Nanobody substitutions at a helical site on tubulin-specific chaperone A

This site on tubulin-specific chaperone A from Agaricomycetes posed a problem of mixed chemistry. Its helices placed lysines and arginines close to acidic residues, with leucine, methionine and tyrosine among them. A binder had to accommodate both signs of charge while covering the nonpolar surface in between. All structures and binding effects described here were inferred by computation, and none was observed experimentally.

Target sequence: MSDVASLRKQLKIKTGSAKRLYKEHRLYQKEAEDLKRKLDQHIADNAEEWDIKNTRRMLEESGKMITDSATRLGAVVQEIRDLVVAAEQNPELAEDEELMKARETLEEVSV

Starting nanobody (VHH) sequence: EVQLLESGGGEVQPGGSLRLSCAASGFTFSLAYMSWYRQAPGKQREWVSIIDYDGDTEYAESVKGRFTISRDNAKNTLYLQMSSLRAEDTAVYYCARLHAGLYEYYPSEDNLYWGQGTLVTVKP

A model of the two together, with the target as the first chain:
Amino acid sequence: MSDVASLRKQLKIKTGSAKRLYKEHRLYQKEAEDLKRKLDQHIADNAEEWDIKNTRRMLEESGKMITDSATRLGAVVQEIRDLVVAAEQNPELAEDEELMKARETLEEVSV
Amino acid sequence: EVQLLESGGGEVQPGGSLRLSCAASGFTFSLAYMSWYRQAPGKQREWVSIIDYDGDTEYAESVKGRFTISRDNAKNTLYLQMSSLRAEDTAVYYCARLHAGLYEYYPSEDNLYWGQGTLVTVKP
Repeated sequence: MSDVASLRKQLKIKTGSAKRLYKEHRLYQKEAEDLKRKLDQHIADNAEEWDIKNTRRMLEESGKMITDSATRLGAVVQEIRDLVVAAEQNPELAEDEELMKARETLEEVSV
Repeated sequence: EVQLLESGGGEVQPGGSLRLSCAASGFTFSLAYMSWYRQAPGKQREWVSIIDYDGDTEYAESVKGRFTISRDNAKNTLYLQMSSLRAEDTAVYYCARLHAGLYEYYPSEDNLYWGQGTLVTVKP
């Protein structure tokens, strides 16, 4: 695979990964908020212990997903930045669709 | 604790069909990216298919048109319908819960959770 084809493929793969990790991160943040409300409601209602324990376990798992997705997103964003720098040095990729998408993704997930 | 339990494996003739199931617990199944992997004897584990929380699917080229991944969020169950089976499909099939972006081109990296696997044998 040529260097141009390899860069283009990597940009596409990593951009897709970043978008999915960002969405996953936001979804688990919302899920954790919902589970915390459910847990507080169970406690206030004196729900059975297994309901409280199960809800707490699911909240803990959502918290792990929040942390893991943020860590993985940071790593992928750095990989994309490095790929963009490499691709910008190649005239054959100057107006490449995947390079443009990668730049847009870096702006979307940055903050 | 997260658990993934595969079932439905067995012996089948070439051209036959099998349906694999994966029962999931300990996490919010409806939000998870779910995947099937397989490992033939002496080979590295390879990606087969993925389904995201919206129901979008992707397949390895070697199984496109023959395998169908699906999910039932009400039952916390992932499925793989396999048809037109060939000898080269013989493998242990694994259910996996993955972060987004770990499908198709990802080598066997740490996924968050793997099942124990179910053996599919396609007789020559």

Residues were numbered sequentially along each chain, without an antibody numbering scheme. Each candidate was made from, and compared with, the working design, meaning the best nanobody up to that point.

With H99->P in CDR3, the target was predicted to be held more weakly. The histidine had hydrogen-bonded to target E24 and rested against target M65, D68 and R72. The variant could not be placed reliably, but proline would remove the polar ring and restrict the loop's backbone, either of which could have mattered.

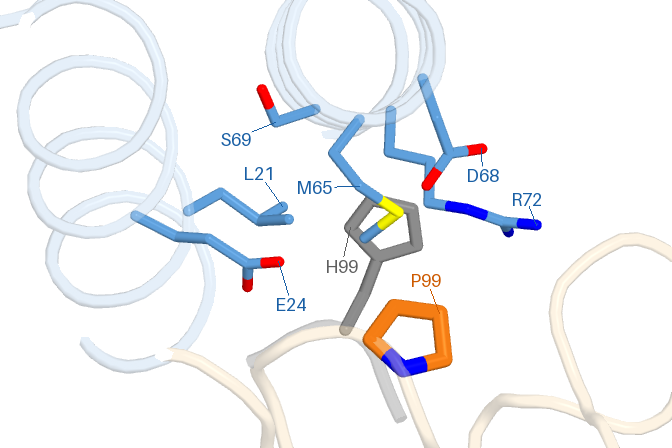
H99->P is shown with the old side chain in gray, the new one in orange, and target residues including E24, M65, D68 and R72 in blue. Only one of the repeated predictions is pictured each time, with dashes for its possible hydrogen bonds; the text counts only contacts that most of the models share.

For R97->W in CDR3, predicted affinity fell sharply. The arginine had formed a salt bridge with target E61, hydrogen-bonded to target Y28 and lain against target M65. No dependable structure emerged for the variant. A rigid, neutral indole probably could not replace a flexible cation that reached all of these partners.

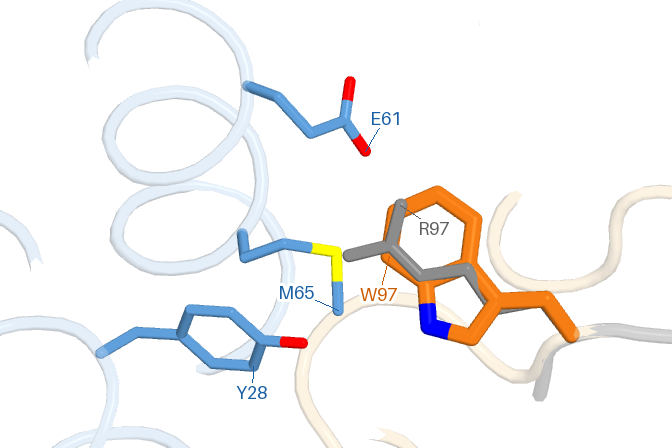
R97->W is laid onto the earlier design's pose beside target Y28, E61 and M65.

The H99->K variant was expected to leave the nanobody less able to bind. Lysine might have seemed a match for target E24 and D68, but the histidine had also touched the positively charged target R72. Repulsion or the loss of the flat ring could have been responsible, although the binding geometry remained uncertain.

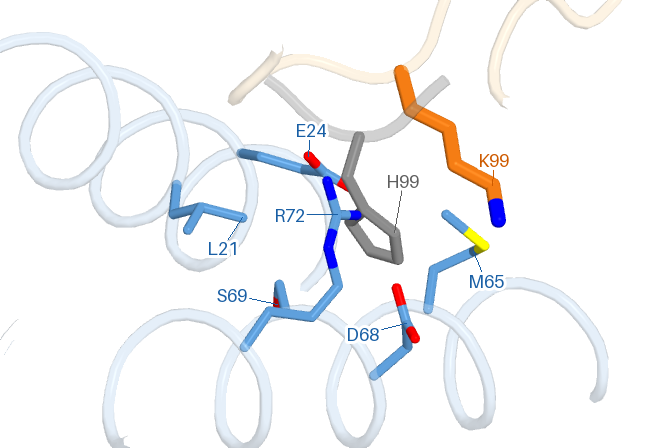
H99->K is shown among target L21, E24, M65, D68 and R72.

For L31->Q with Y105->F, binding was expected to be weaker than the working design's. In CDR1, L31 had packed against target Y28 and E31, while Y105 in CDR3 had met target I13. Glutamine made a nonpolar contact residue polar, and phenylalanine removed a hydroxyl. Their effects could not be separated, and the modelled complex was unreliable.

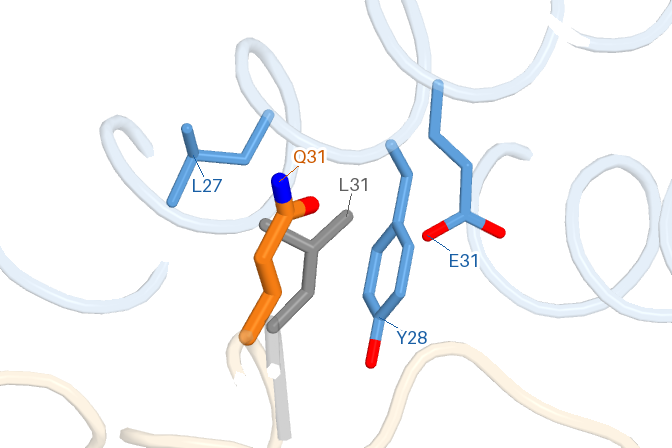
L31->Q is shown beside target L27, Y28 and E31.

With T28->Y and A100->D, the computed hold on the target weakened. T28 in CDR1 had hydrogen-bonded to target E31, and the backbone of A100 in CDR3 had done so to target E24. No clear pose was obtained. Tyrosine may have been too bulky, or aspartate may have brought a negative charge too near that E24.

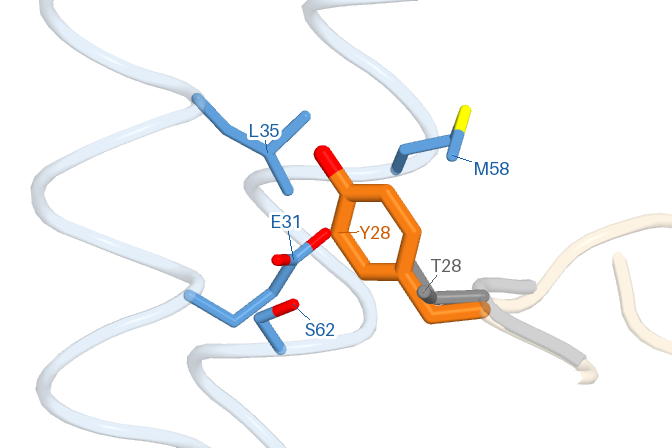
T28->Y is overlaid on the earlier design's pose with target E31, L35, M58 and S62.

For H99->A with E104->D, modelled affinity fell. Alanine removed the ring that had lain against target M65, D68 and R72, whereas E104 in CDR3 had made no lasting contact. That made the histidine the likelier source of the loss, though the paired changes and an uncertain pose left this unproven.

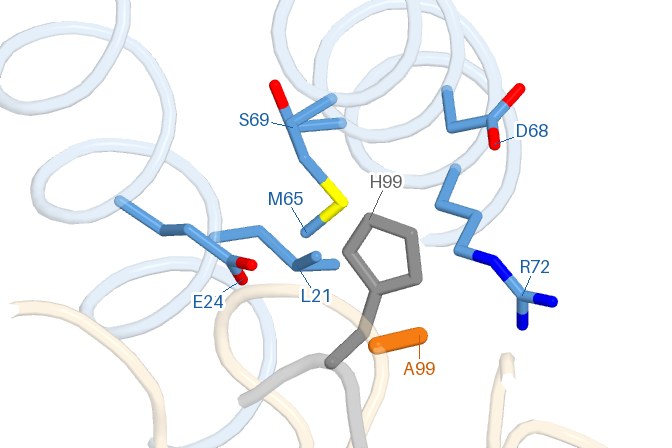
H99->A is laid onto the earlier design's pose near target E24, M65, D68 and R72.

Combining Y105->F with L112->H was predicted to leave the nanobody less able to bind. Y105 had touched target I13, and L112 in CDR3 had made a nonpolar contact with target M65. A polar histidine plausibly suited methionine less well, but the candidate had no trustworthy structure and neither change was tested alone.

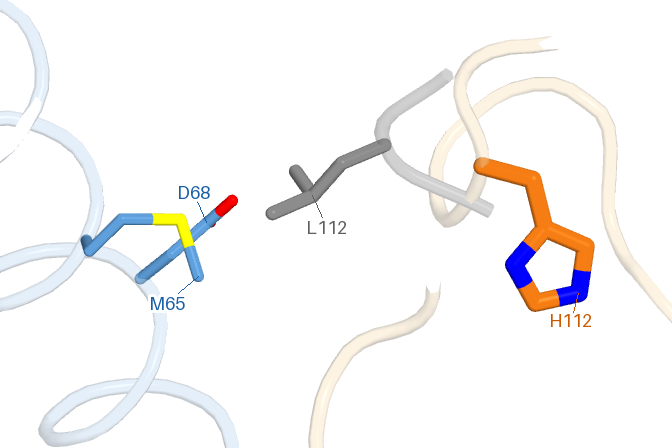
L112->H is shown beside target M65 and D68.

For Y33->W with S108->A, binding was expected to be stronger, and this candidate became the working design. Tryptophan in CDR1 packed against target R20 as tyrosine had, perhaps offering the arginine a broader aromatic face. Position 108 in CDR3 had no stable contact before or after. Elsewhere, binder L102 gained packing against target R72, and binder Y103 lost its hydrogen bond to target R20. The gain could be credited only to the pair.

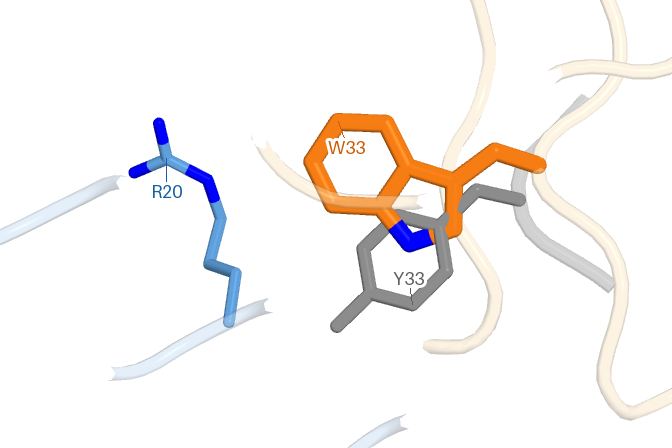
Y33->W is shown beside target R20.

With G26->H and Y53->R, the target was predicted to be held less tightly. G26 in CDR1 had only grazed target M58 and E61, and histidine added a hydrogen bond to target R57. Y53 in CDR2 had hydrogen-bonded to the backbone of target R20 and covered target K23, E24 and L27. Arginine kept the L27 contact and formed a salt bridge with E24, but binder H99 and A100 lost their hydrogen bonds to that glutamate, and binder L102 lost its packing. The new interactions apparently did not repay those lost.

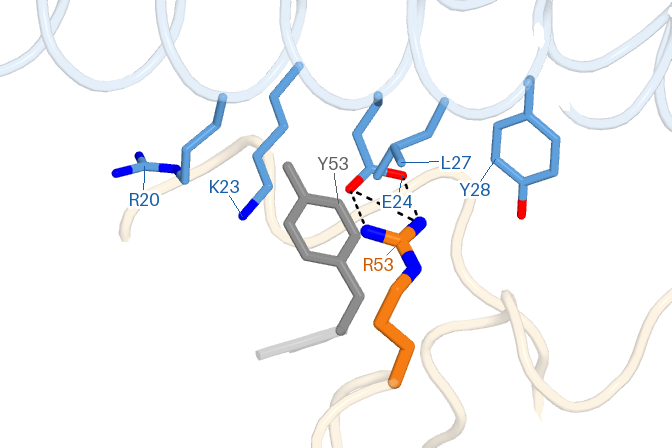
Y53->R is shown with target R20, K23, E24, L27 and Y28.

For Y53->K with L102->Q, predicted affinity dropped. Lysine still touched target L27, but it gave up the tyrosine's other contacts and put a positive charge near target K23, a likely source of repulsion. In CDR3, glutamine only brushed target R72, against which leucine had packed.

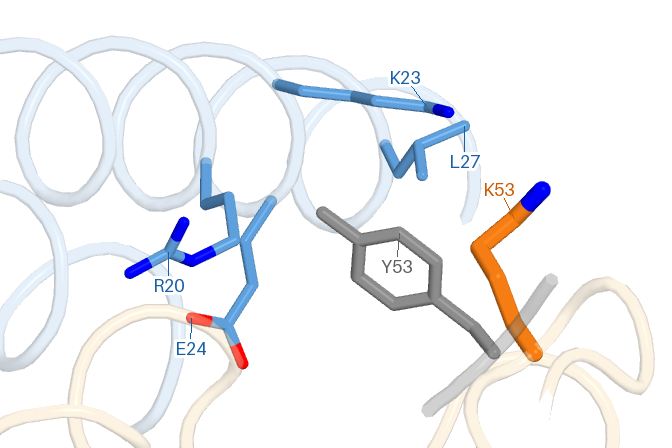
Y53->K is shown with target R20, K23, E24 and L27.

The W33->T variant was computed to be far less able to bind. Tryptophan had lain against target R20, and a short threonine could offer little comparable surface. The variant's placement was unresolved, but the result suggested that the aromatic contact with arginine mattered.

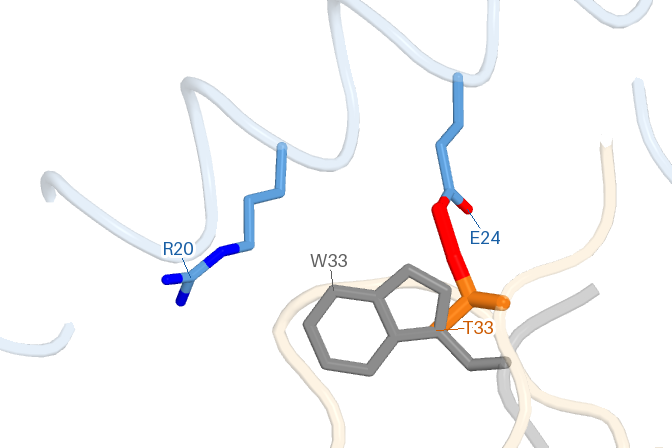
W33->T is shown near target R20 and E24.

For L102->Q alone, binding was expected to be stronger than the working design's, and the substitution was carried forward. Packing against target R72 gave way to a hydrogen bond from the backbone of Q102 to target R20, so glutamine may have helped by changing how the loop sat. Binder H99 lost its contacts with target E24, and binder R97 lost packing against target E61 while keeping the salt bridge. This result also pointed to Y53->K as the liability in the earlier pair.

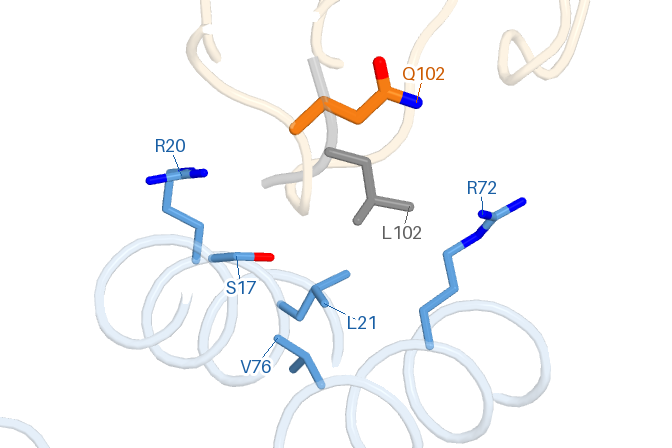
L102->Q is shown among target S17, R20, L21, R72 and V76.

With W33->R, the modelled hold on the target became far weaker. The substitution replaced the ring next to target R20 with another positive charge. No reliable pose was available to confirm repulsion, and the similar result with threonine suggested that losing the aromatic face was damaging in itself.

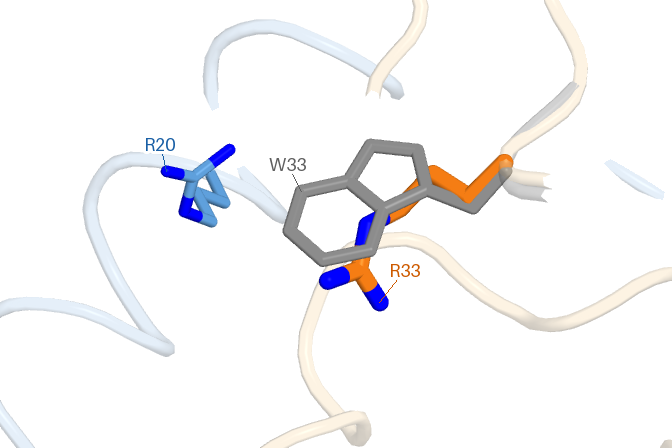
W33->R is shown beside target R20.

For R97->W, now made in the updated working design, predicted affinity again fell steeply. Tryptophan retained contact with target M65 but lost the hydrogen bond to target Y28 and the salt bridge to target E61. Hydrogen bonds from binder Y53 and A100 to target R20, and from binder G101 to target S17, also disappeared. New ones from binder L31 to target Y28 and binder H99 to target E24 evidently did not compensate.

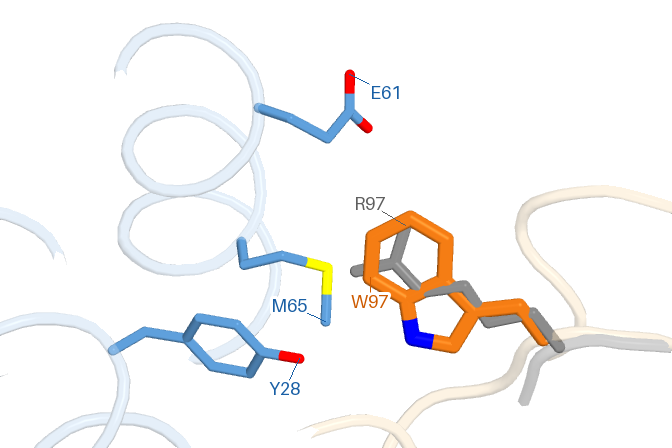
R97->W is shown with target Y28, E61 and M65.

The R97->Y variant was expected to leave the nanobody much less able to bind. Tyrosine could in principle donate a hydrogen bond, but it had no charge to pair with target E61. Its contacts could not be established, though the outcome agreed with tryptophan's in suggesting that an aromatic ring was a poor replacement for arginine here.

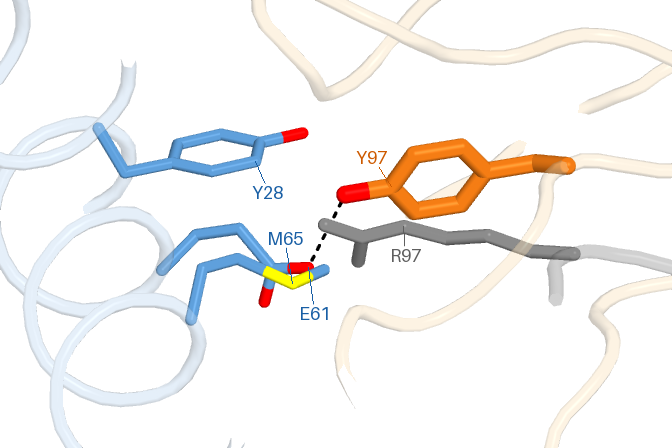
R97->Y is shown with target Y28, E61 and M65.

For Y53->A with E104->Y, binding was predicted to be far weaker than the working design's. Alanine kept none of the tyrosine's contacts with target R20, K23, E24 and L27. E104 had only skimmed target K9 and I13, and its replacement found no steady partner. Binder R97 regained packing against target E61, but the emptied space at position 53 probably outweighed it.

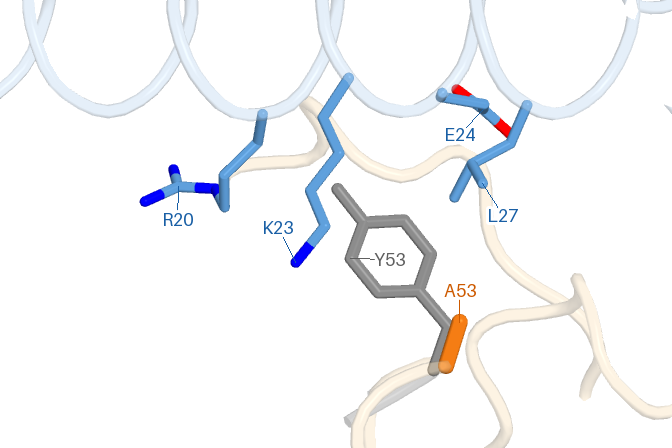
Y53->A is shown with target R20, K23, E24 and L27.

With Y53->D and D54->E, the target was expected to be held much more weakly. Glutamate preserved the salt bridge from position 54 to target K23, while aspartate at 53 scarcely reached target K23 and L27. Binder H99 exchanged its hydrogen bond to target R72 for one to target E24, binder Q102 lost its bond to target R20, and binder L112 left target M65. Removal of the tyrosine again seemed the likelier cause, although it was not isolated.

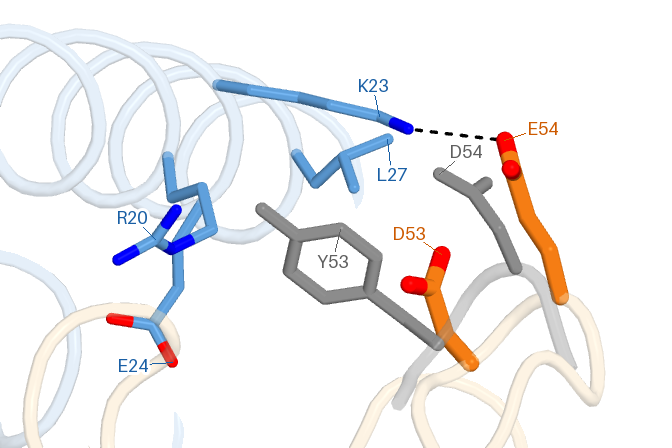
Y53->D and D54->E are shown with target R20, K23, E24 and L27.

For T28->L with R97->S, computed affinity fell greatly. Leucine could not reproduce the threonine's hydrogen bond to target E31, and serine lacked the reach and charge with which arginine had engaged target Y28 and E61. The complex could not be modelled with confidence. The other substitutions at 97 suggested that losing arginine could have been enough.

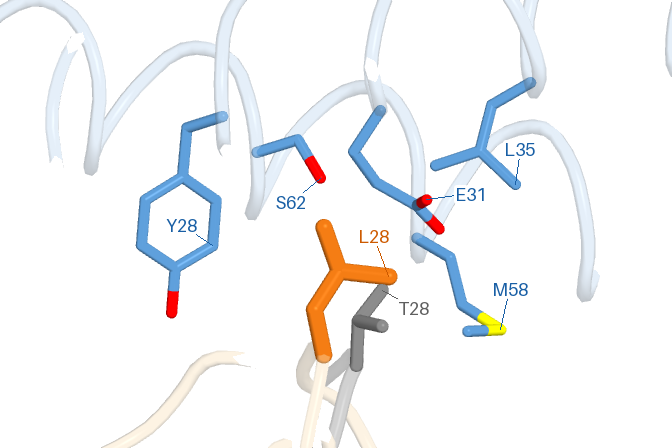
T28->L is overlaid on the earlier design's pose with target Y28, E31, L35, M58 and S62.

The best design overall carried Y33->W, S108->A and L102->Q. It was predicted to bind far better than the starting nanobody, with moderate confidence in the modelled interface.

Final sequence: EVQLLESGGGEVQPGGSLRLSCAASGFTFSLAWMSWYRQAPGKQREWVSIIDYDGDTEYAESVKGRFTISRDNAKNTLYLQMSSLRAEDTAVYYCARLHAGQYEYYPAEDNLYWGQGTLVTVKP

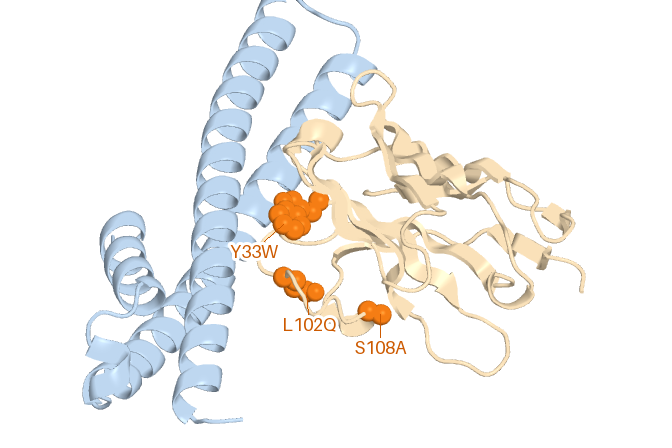
The whole final complex is shown with the target in pale blue, the binder in pale orange, and the side chains that differ from the start as orange spheres.

Taken together, the predictions favored a binder that surrounded target R20, with a large aromatic side chain at position 33 and backbone hydrogen bonds from A100 and Q102. They favored arginine at 97, where charge and length suited target E61, Y28 and M65. Tyrosine at 53 appeared to suit the surface formed by target K23, E24 and L27, although it was only ever replaced alongside another substitution. Histidine at 99 was preferred to proline and lysine, and it ended up against target R72, its bond to target E24 apparently dispensable.

The supporting contacts rested on less direct evidence: a small hydrogen-bonding side chain at binder position 28 for target E31, an acid at 54 for target K23, and leucines at 31 and 112 for target Y28 and M65, respectively. The predictions argued against a small or cationic residue at 33, a neutral replacement at 97, and a charged or shortened side chain at 53. They also gave no support to adding a salt bridge at the expense of existing packing and hydrogen bonds.